Tuning a helical minibinder against the 13 kDa ribonucleoprotein-associated protein

The target is the 13 kDa ribonucleoprotein-associated protein, a small eukaryotic RNA-binding protein. The site is a largely helical surface, approached here by a 66-residue minibinder through its first and third helices.

Target sequence: MSAPNPKAFPLADAALTQQILDVVQQAANLRQLKKGANEATKTLNRGISEFIIMAADCEPIEILLHLPLLCEDKNVPYVFVPSRVALGRACGVSRPVIAASITTNDASAIKTQIYAVKDKIETLLI

Starting binder: SRKRRREFIWRIIRELLEKFAKREGLSPELRKMIRELIELIAQGRYREVAKLLVQFAQLLPEEREQ

Predicted complex (target, then binder):
Amino acid sequence: MSAPNPKAFPLADAALTQQILDVVQQAANLRQLKKGANEATKTLNRGISEFIIMAADCEPIEILLHLPLLCEDKNVPYVFVPSRVALGRACGVSRPVIAASITTNDASAIKTQIYAVKDKIETLLI
Amino acid sequence: SRKRRREFIWRIIRELLEKFAKREGLSPELRKMIRELIELIAQGRYREVAKLLVQFAQLLPEEREQ
């Protein structure tokens, strides 16, 4: 098991990580979540992503590096959480997940929670 | 600023790719892709970097589906 890569930027602290994982779990229940790096890439290209979550302990982390660039190009917030196992559990699967995307829904019951997380991620992207 | 953040992300990506290039047993295809990526980063051609990084990731272990 590897530690979070020190080059994973931005890395959420413990409090924000728990908030992100809670939103991920609720989004999964509402079918507002795409899991996997390939699916996350598709949501960015389609313009339907609210924000992207990545796992900082992904090995090799280089399989994720296109996501920060796509997010910058599409003006979508992005963040690393420390553990792909924890992200997988939040996604509702028993396997690790290295990337996930919260998808857009204007009528979402969790829209306020999504926006609160987006605002906090924006402060990390300084 | 957003400009300063993008410069920082570019530096991180270049440094990670340079570290990856030092790995033993890299295929010639991966070595060529890393050299192309570093050159595109130097030119500031970030959309082309992103496209090539997707291809680069597909040559790596199957963890990308997670």
């Amino acid at each position: 098991m590897s530690a979070p890569n020190p080059k994973a930027f931005p890395l959420a602290d413990a409090a924000l990580t728990q908030q992100i994982l809670d939103v991920v779990q609720q989004a999964a229940n509402l079918r507002q979540l795409k899991k996997g790096a390939n699916e996350a890439t598709k949501t960015l290209n389609r313009g339907i992503s609210e924000f992207i979550i990545m796992a900082a302990d992904c090995e090799p982390i280089e399989i994720l590096l296109h996501l920060p660039l796509l997010c910058e190009d599409k003006n979508v917030p992005y963040v690393f959480v420390p553990s792909r196992v924890a992200l997988g559990r939040a996604c509702g699967v028993s396997r690790p997940v290295i990337a996930a995307s919260i998808t857009t829904n204007d009528a979402s019951a969790i829209k306020t929670q999504i926006y609160a997380v987006k605002d906090k991620i924006e402060t990390l992207l300084i | 600023s957003r400009k300063r953040r993008r410069e920082f992300i570019w530096r991180i990506i270049r440094e990670l790719l340079e570290k990856f290039a030092k790995r033993e047993g890299l295929s010639p295809e991966l070595r060529k892709m890393i050299r192309e990526l570093i050159e595109l980063i130097a030119q500031g051609r970030y959309r082309e970097v992103a496209k090539l990084l997707v291809q680069f990731a597909q040559l790596l272990p199957e963890e990308r589906e997670q």

The site centers on the target's I61 to D73, where hydrophobic I63, L65, L69 and L70 lie among E62, H66 and E72. Target loops add K7, F9 and P60.

All structures and binding effects here are computed, with no experimental measurements behind them. Each trial makes substitutions in the incumbent, the best binder so far.

Trial 1. R2->K/A50->L changes a helix 1 arginine that grazes target N75 and a helix 3 alanine resting on target L69 and L70. Benchmarked against the starting design, the variant ranks higher for predicted binding and becomes the incumbent. K2 hydrogen bonds to the backbone of target E72, and L50 packs against target H66 and L69. The larger side chain may fill space that alanine leaves open, though either substitution could be responsible.

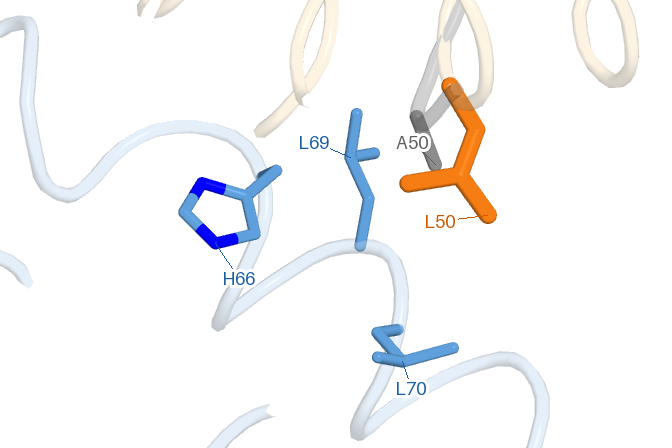
A50->L beside target H66, L69 and L70, with the old side chain gray, the new one orange and target residues blue. Each close-up shows one of several predicted models, with close polar atoms joined by dashes; the text goes by what most predictions agree on, which may be fewer bonds.

Trial 2. F8->M/I9->L/W10->I replaces three helix 1 residues that touch target F9, E72 and L69, respectively. The modelled complex is likely tighter than the incumbent's, and all three carry forward. M8 and I10 keep their predecessors' partners, while L9 reaches target P68 and L69 as well as E72. Leucine's shape may suit this hydrophobic patch better, but its share of the gain is not isolated.

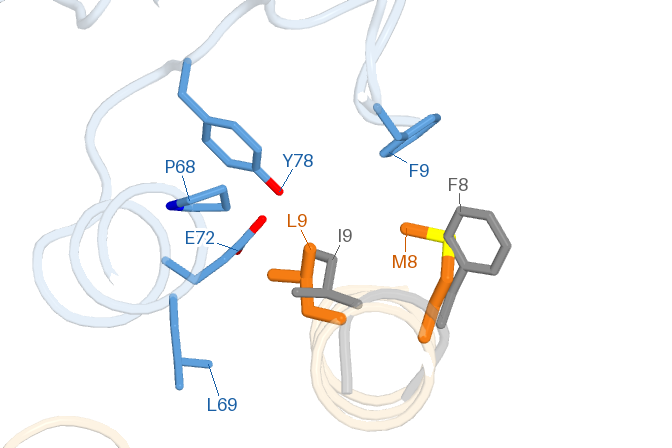
I9->L and F8->M with target F9, P68, L69 and E72.

Trial 3. K51->D reverses a charge in helix 3, at a residue with no lasting target contact. The D51 form is predicted to perform on a par with the incumbent, which stays. Aspartate does not engage the target either, probably explaining why the charge matters so little.

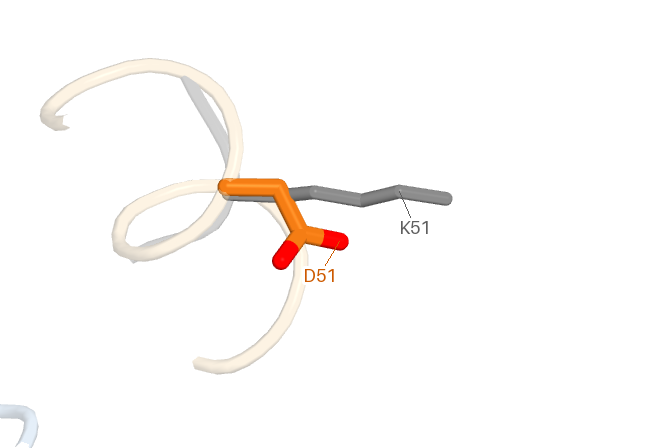
K51->D, with no target residue near enough to draw.

Trial 4. In I13->V/L16->M/R23->F/E63->L, the binder's I13 starts on target L65, and L16 on target K7, I61, E62 and L65. Its loop residue R23 skims target E59, P60 and E62, while E63 has no steady partner. This set greatly weakens the predicted interaction and is dropped. The binder shifts: its L63 finds target A37, N38 and I63, but V13 loosens, M16 keeps only E62, and F23 has no partner. With M8 and F20 also losing contact, the new packing seems a poor trade for helix 1's grip.

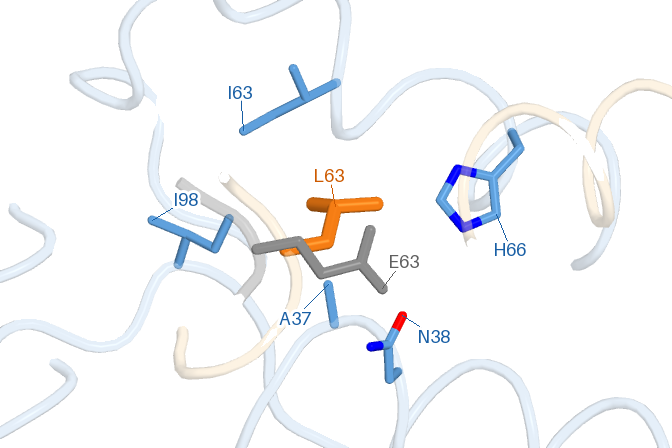
E63->L near target A37, N38 and I63.

Trial 5. L16->A/F20->A trims two helix 1 side chains, the leucine spanning target K7, I61, E62 and L65 and the phenylalanine covering target P60 and E62. The variant ranks below the incumbent for predicted binding and is set aside. A16 retains only target E62, A20 loses both partners, and the salt bridge from binder E15 to target K7 disappears. Two methyl groups probably leave too much of this surface uncovered.

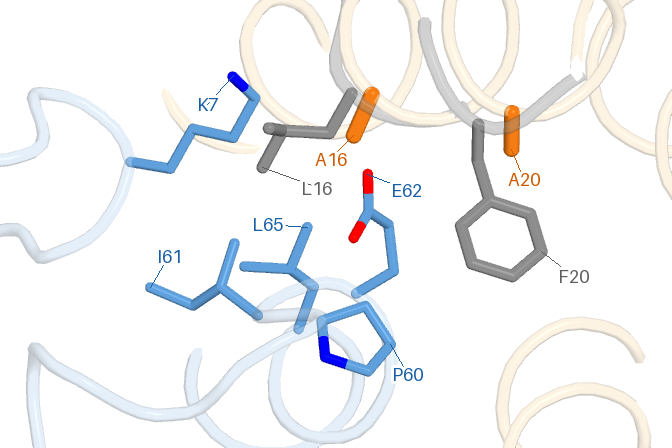
L16->A and F20->A facing target K7, P60, I61, E62 and L65.

Trial 6. P61->E replaces a helix 3 proline that has no steady target contact. The complex is predicted to be tighter, making this the new incumbent. E61 only brushes target A37, I63 and I98, but binder L60 now packs on target P60, and binder R64 on target I63. Proline lacks the backbone NH that a helix uses for hydrogen bonding, so removing it may help these neighbors settle.

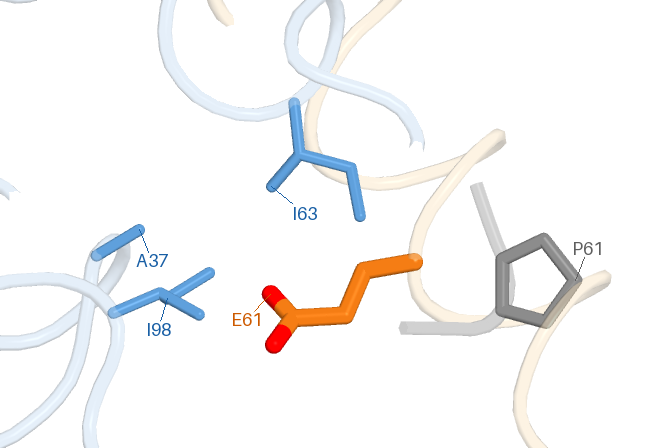
P61->E near target A37, I63 and I98.

Trial 7. R6->V/E24->R/A57->G/R64->E spans the binder. R6 lightly touches target L69 and D73, loop residue E24 has no partner, A57 sits on target I63 and H66, and R64 leans on target I63. This form is computed to outperform the incumbent, and all four substitutions are kept. V6 packs against target E72 and E64 against target P60, while G57 barely meets I63 and R24 remains free. These mixed changes offer no clear explanation for the gain.

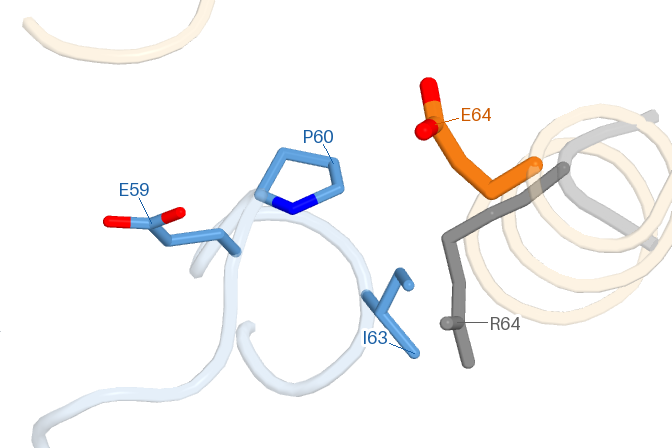
R64->E beside target E59, P60 and I63.

Trial 8. F20->A/V54->T alters the ring lying on target P60 and E62 and a helix 3 valine against target H66. The pair leaves the predicted interaction about where it was, so the incumbent stands. A20 still touches target E62, and T54, close to valine in shape, keeps H66. Binder L16 picks up target I61, which may help cover for the missing ring.

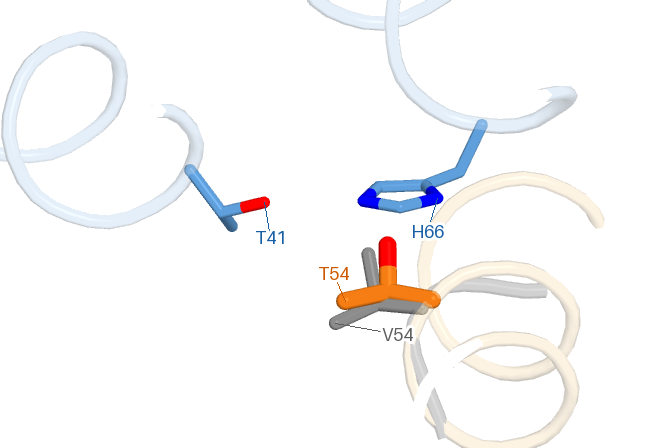
V54->T with target T41 and H66.

Trial 9. L16->A/K19->E/Y46->N changes the leucine on target K7, E62 and L65, plus two residues without steady contacts. The variant ranks about level with the incumbent for predicted binding and is not adopted. A16 loses target L65, and N46 stays unengaged. E19 forms a salt bridge with target K7 as binder E15 loses its own. That new pairing might offset the lost packing.

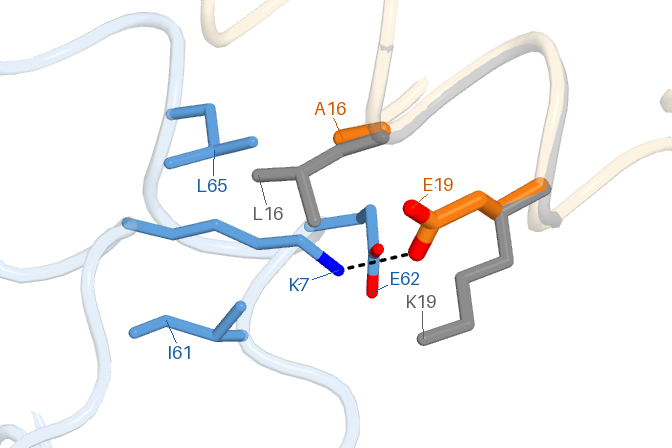
L16->A and K19->E with target K7, I61, E62 and L65.

Trial 10. L50->Y/L53->Y swaps two helix 3 leucines, the first on target H66, L69, L70 and D73, the second on target L65 and H66. The modelled complex is likely much looser, and the incumbent remains. Y50 gives up target H66, while Y53 loses L65 and hydrogen bonds to the backbone of target E62. Helix 1 also loses its hold on target K7 through E15 and L16. Two bulky rings may be more than this central patch can accommodate.

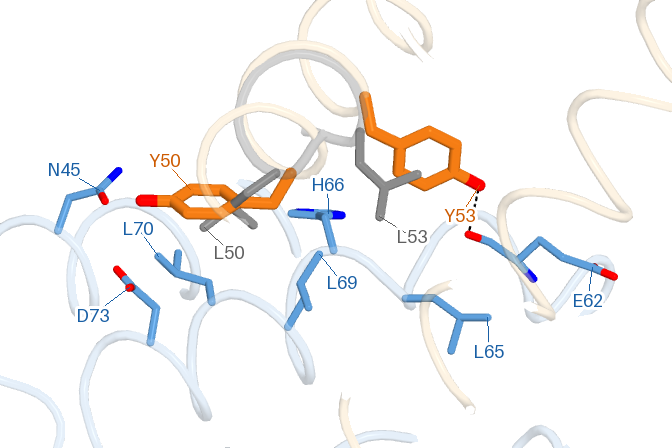
L50->Y and L53->Y against target E62, L65, H66, L69, L70 and D73.

Trial 11. L17->F/F20->K/R47->H/F56->H involves both contacting helices. L17 has no steady partner, F20 covers target P60 and E62, R47 forms a salt bridge with target D73, and F56 grazes target E62. This form is predicted to perform far worse than the incumbent and is discarded. The binder cannot be placed reliably, so no new contacts can be read. Putting a charge in place of F20's ring is one possible cause among several.

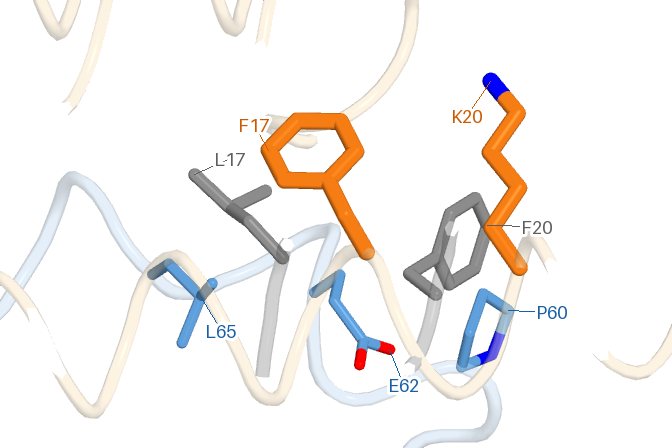
F20->K and L17->F, overlaid on the earlier design's pose, with target P60, E62 and L65.

Trial 12. In R5->N/R47->N/L50->K/E61->M, the arginines start in salt bridges with target E72 and D73, respectively, and R5 also holds target L125. Binder L50 lies across target H66, L69, L70 and D73, and E61 rests on target I63. The combination weakens the predicted interaction and is not kept. N5 retains hydrogen bonds to target E72 and the L125 backbone, M61 keeps I63, and N47 disengages. K50 pairs with target D73 but leaves H66. That bridge may not repay the lost arginine pairings and the cost of placing charge beside leucines.

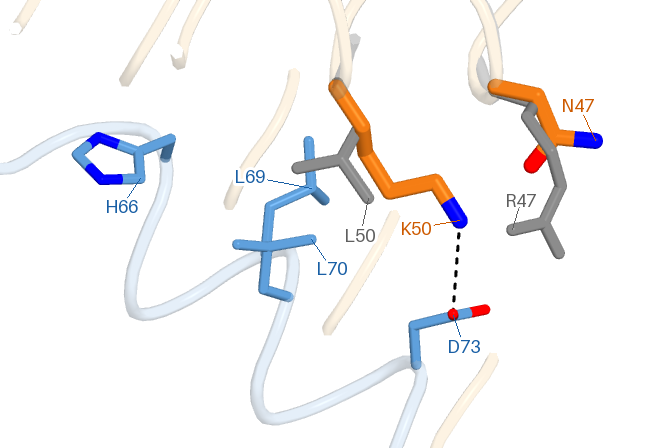
L50->K and R47->N near target H66, L69, L70 and D73.

Trial 13. L16->A/V54->T/F56->Y changes the leucine on target K7, E62 and L65, the valine on target H66, and a ring just touching target E62. The variant ranks far below the incumbent for predicted binding and goes no further. T54 keeps its partner, but A16 holds only target E62 and Y56 has none. Binder E15, L60 and E61 lose contacts too. Unlike in trial 9, nothing takes over at target K7, which may matter, though the tyrosine could also be to blame.

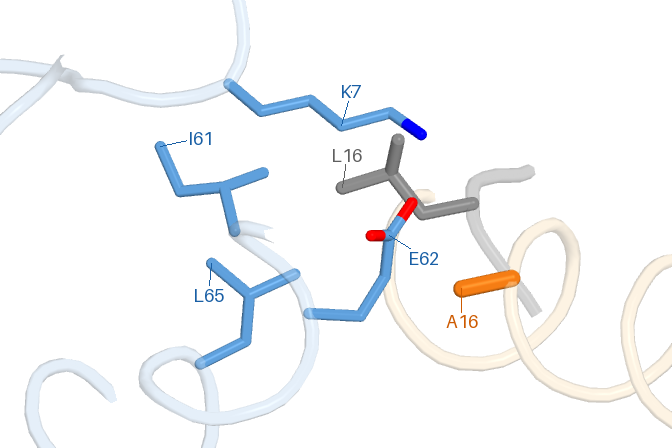
L16->A opposite target K7, I61, E62 and L65.

Trial 14. E39->R/V54->T combines a helix 2 glutamate that has no target partner with the valine on target H66. The modelled complex is likely about as tight as before, and the incumbent is unchanged. R39 stays out of contact and T54 preserves the packing. This suggests that threonine is tolerated here and was not the main problem in trial 13.

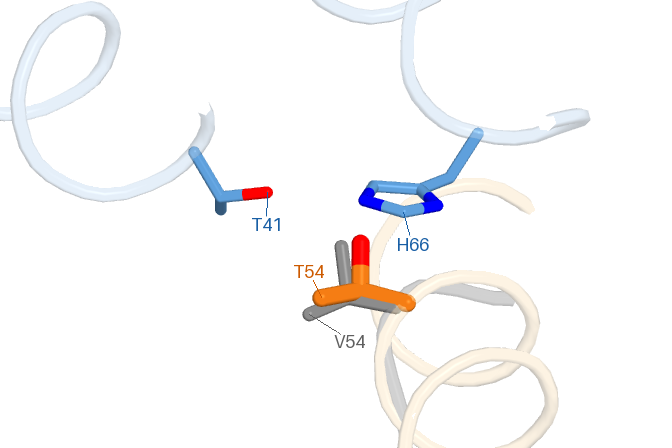
V54->T next to target T41 and H66.

Trial 15. I13->L/E61->R replaces an isoleucine in light contact with target L65 and L69 and the glutamate on target I63. This form is predicted to fare much worse than the incumbent and is dropped. Yet L13 packs on target L65, and R61 keeps target I63 while hydrogen bonding to its backbone and to target N38. The contacts do not explain the loss.

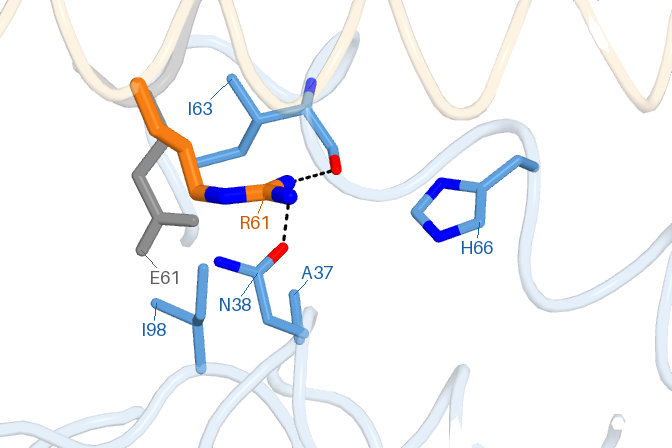
E61->R among target A37, N38, I63 and H66.

Trial 16. L60->S/E61->D shortens two helix 3 neighbors, the leucine on target P60, E62 and I63 and the glutamate on target I63. The pair sharply weakens the predicted interaction, so the incumbent holds. S60 keeps only target I63, and D61 just skims target N38 and I63. Both new residues offer less nonpolar surface and favor helices less, which plausibly loosens this end of the binder.

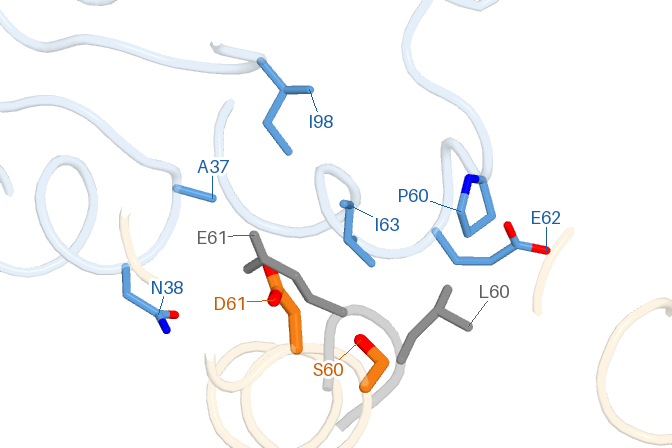
E61->D and L60->S with target N38, P60, E62 and I63.

Trial 17. L60->W enlarges that same leucine on target P60, E62 and I63. The variant ranks far lower for predicted binding and is set aside. W60 keeps target P60 and I63 but loses E62, while binder F20, L53 and E61 lose target P60, L65 and I63, respectively. As the only substitution, tryptophan accounts for the drop, probably by crowding its neighbors off the surface.

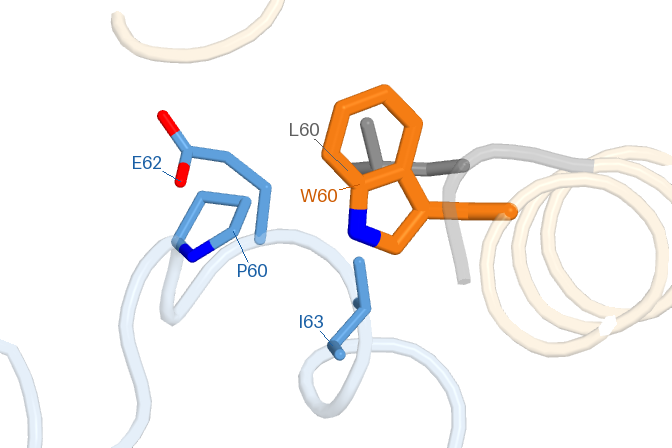
L60->W against target P60, E62 and I63.

Trial 18. Q58->H changes a helix 3 glutamine at the fringe of target N38. The complex is predicted to be essentially as tight as the incumbent's, and the substitution is not carried forward. H58 hydrogen bonds to target N38, while binder L50 slips off target H66. A peripheral hydrogen bond may add little because water can satisfy the same groups.

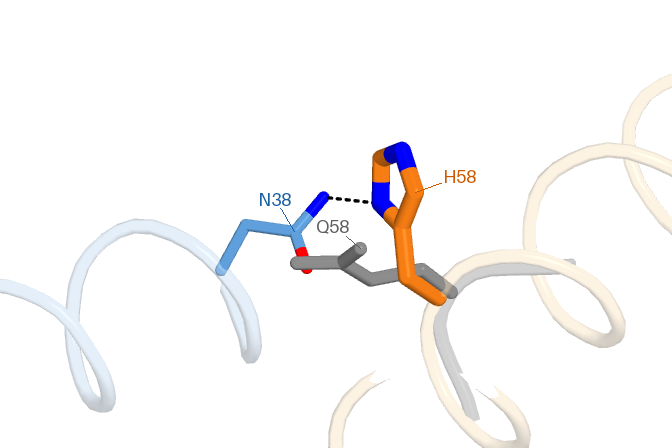
Q58->H beside target N38.

Trial 19. F20->H/R47->N alters the ring on target P60 and E62 and the arginine paired with target D73. This form is predicted to perform far worse, leaving the incumbent in place. No dependable binding pose emerges. Since N47 allowed a pose in trial 12 and A20 was tolerated in trial 8, a polar group at position 20 is a suspect. However, both trials without a pose also remove R47, so the effects cannot be separated.

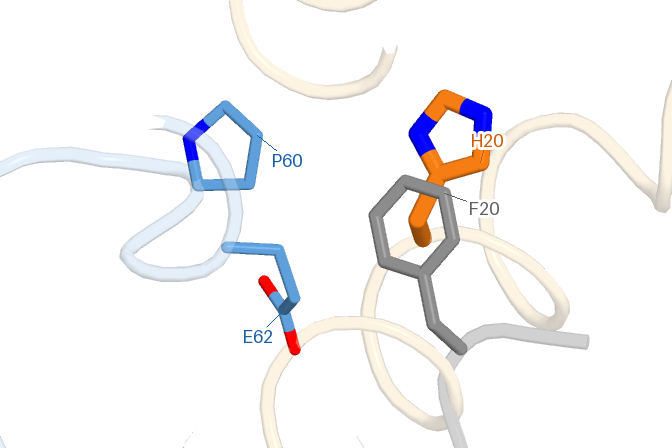
F20->H, overlaid on the earlier design's pose, with target P60 and E62.

The overall best is the trial 7 design, which also carries the substitutions from trials 1, 2 and 6. Its predicted binding ranks far above the start, with a confidently modelled interface.

Final binder: SKKRRVEMLIRIIRELLEKFAKRRGLSPELRKMIRELIELIAQGRYREVLKLLVQFGQLLEEEEEQ

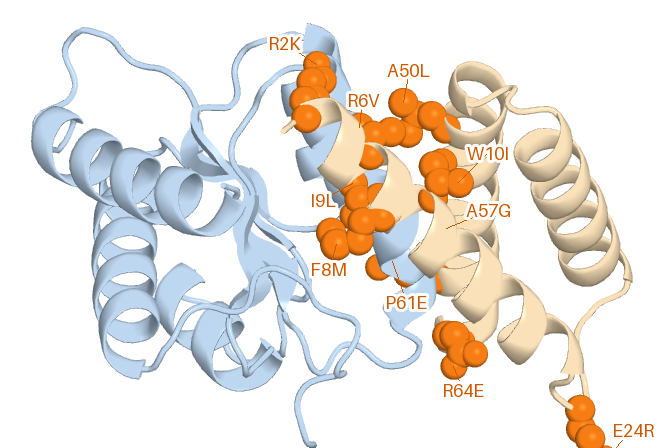
The final complex, with the target pale blue, the binder pale orange and side chains that differ from the start as orange spheres.

The predictions favor a core of medium-sized aliphatic side chains. Binder L9, I10, L50 and L53 cover the target's L65 to L70 stretch, with valine or threonine at binder position 54 against target H66. Leucine at binder position 60 fits target P60, E62 and I63, helped by glutamate in place of proline at 61. Binder L16 and F20 extend the packing along helix 1. Each can shrink to alanine in some combinations, but trimming both lowers predicted binding.

Around that core, the favored design matches the target's charges: binder K2 and R5 near target E72, binder R47 at target D73, and an acid at binder position 15 or 19 for target K7. The outlying positions 39 and 51 appear tolerant of charge reversal.

The clearest thing to avoid is tryptophan at binder position 60. The predictions also disfavor paired tyrosines at 50 and 53, short polar residues at 60 and 61, and polar replacements at 20 combined with loss of R47. Extra hydrogen bonds alone are no guarantee of better predicted binding.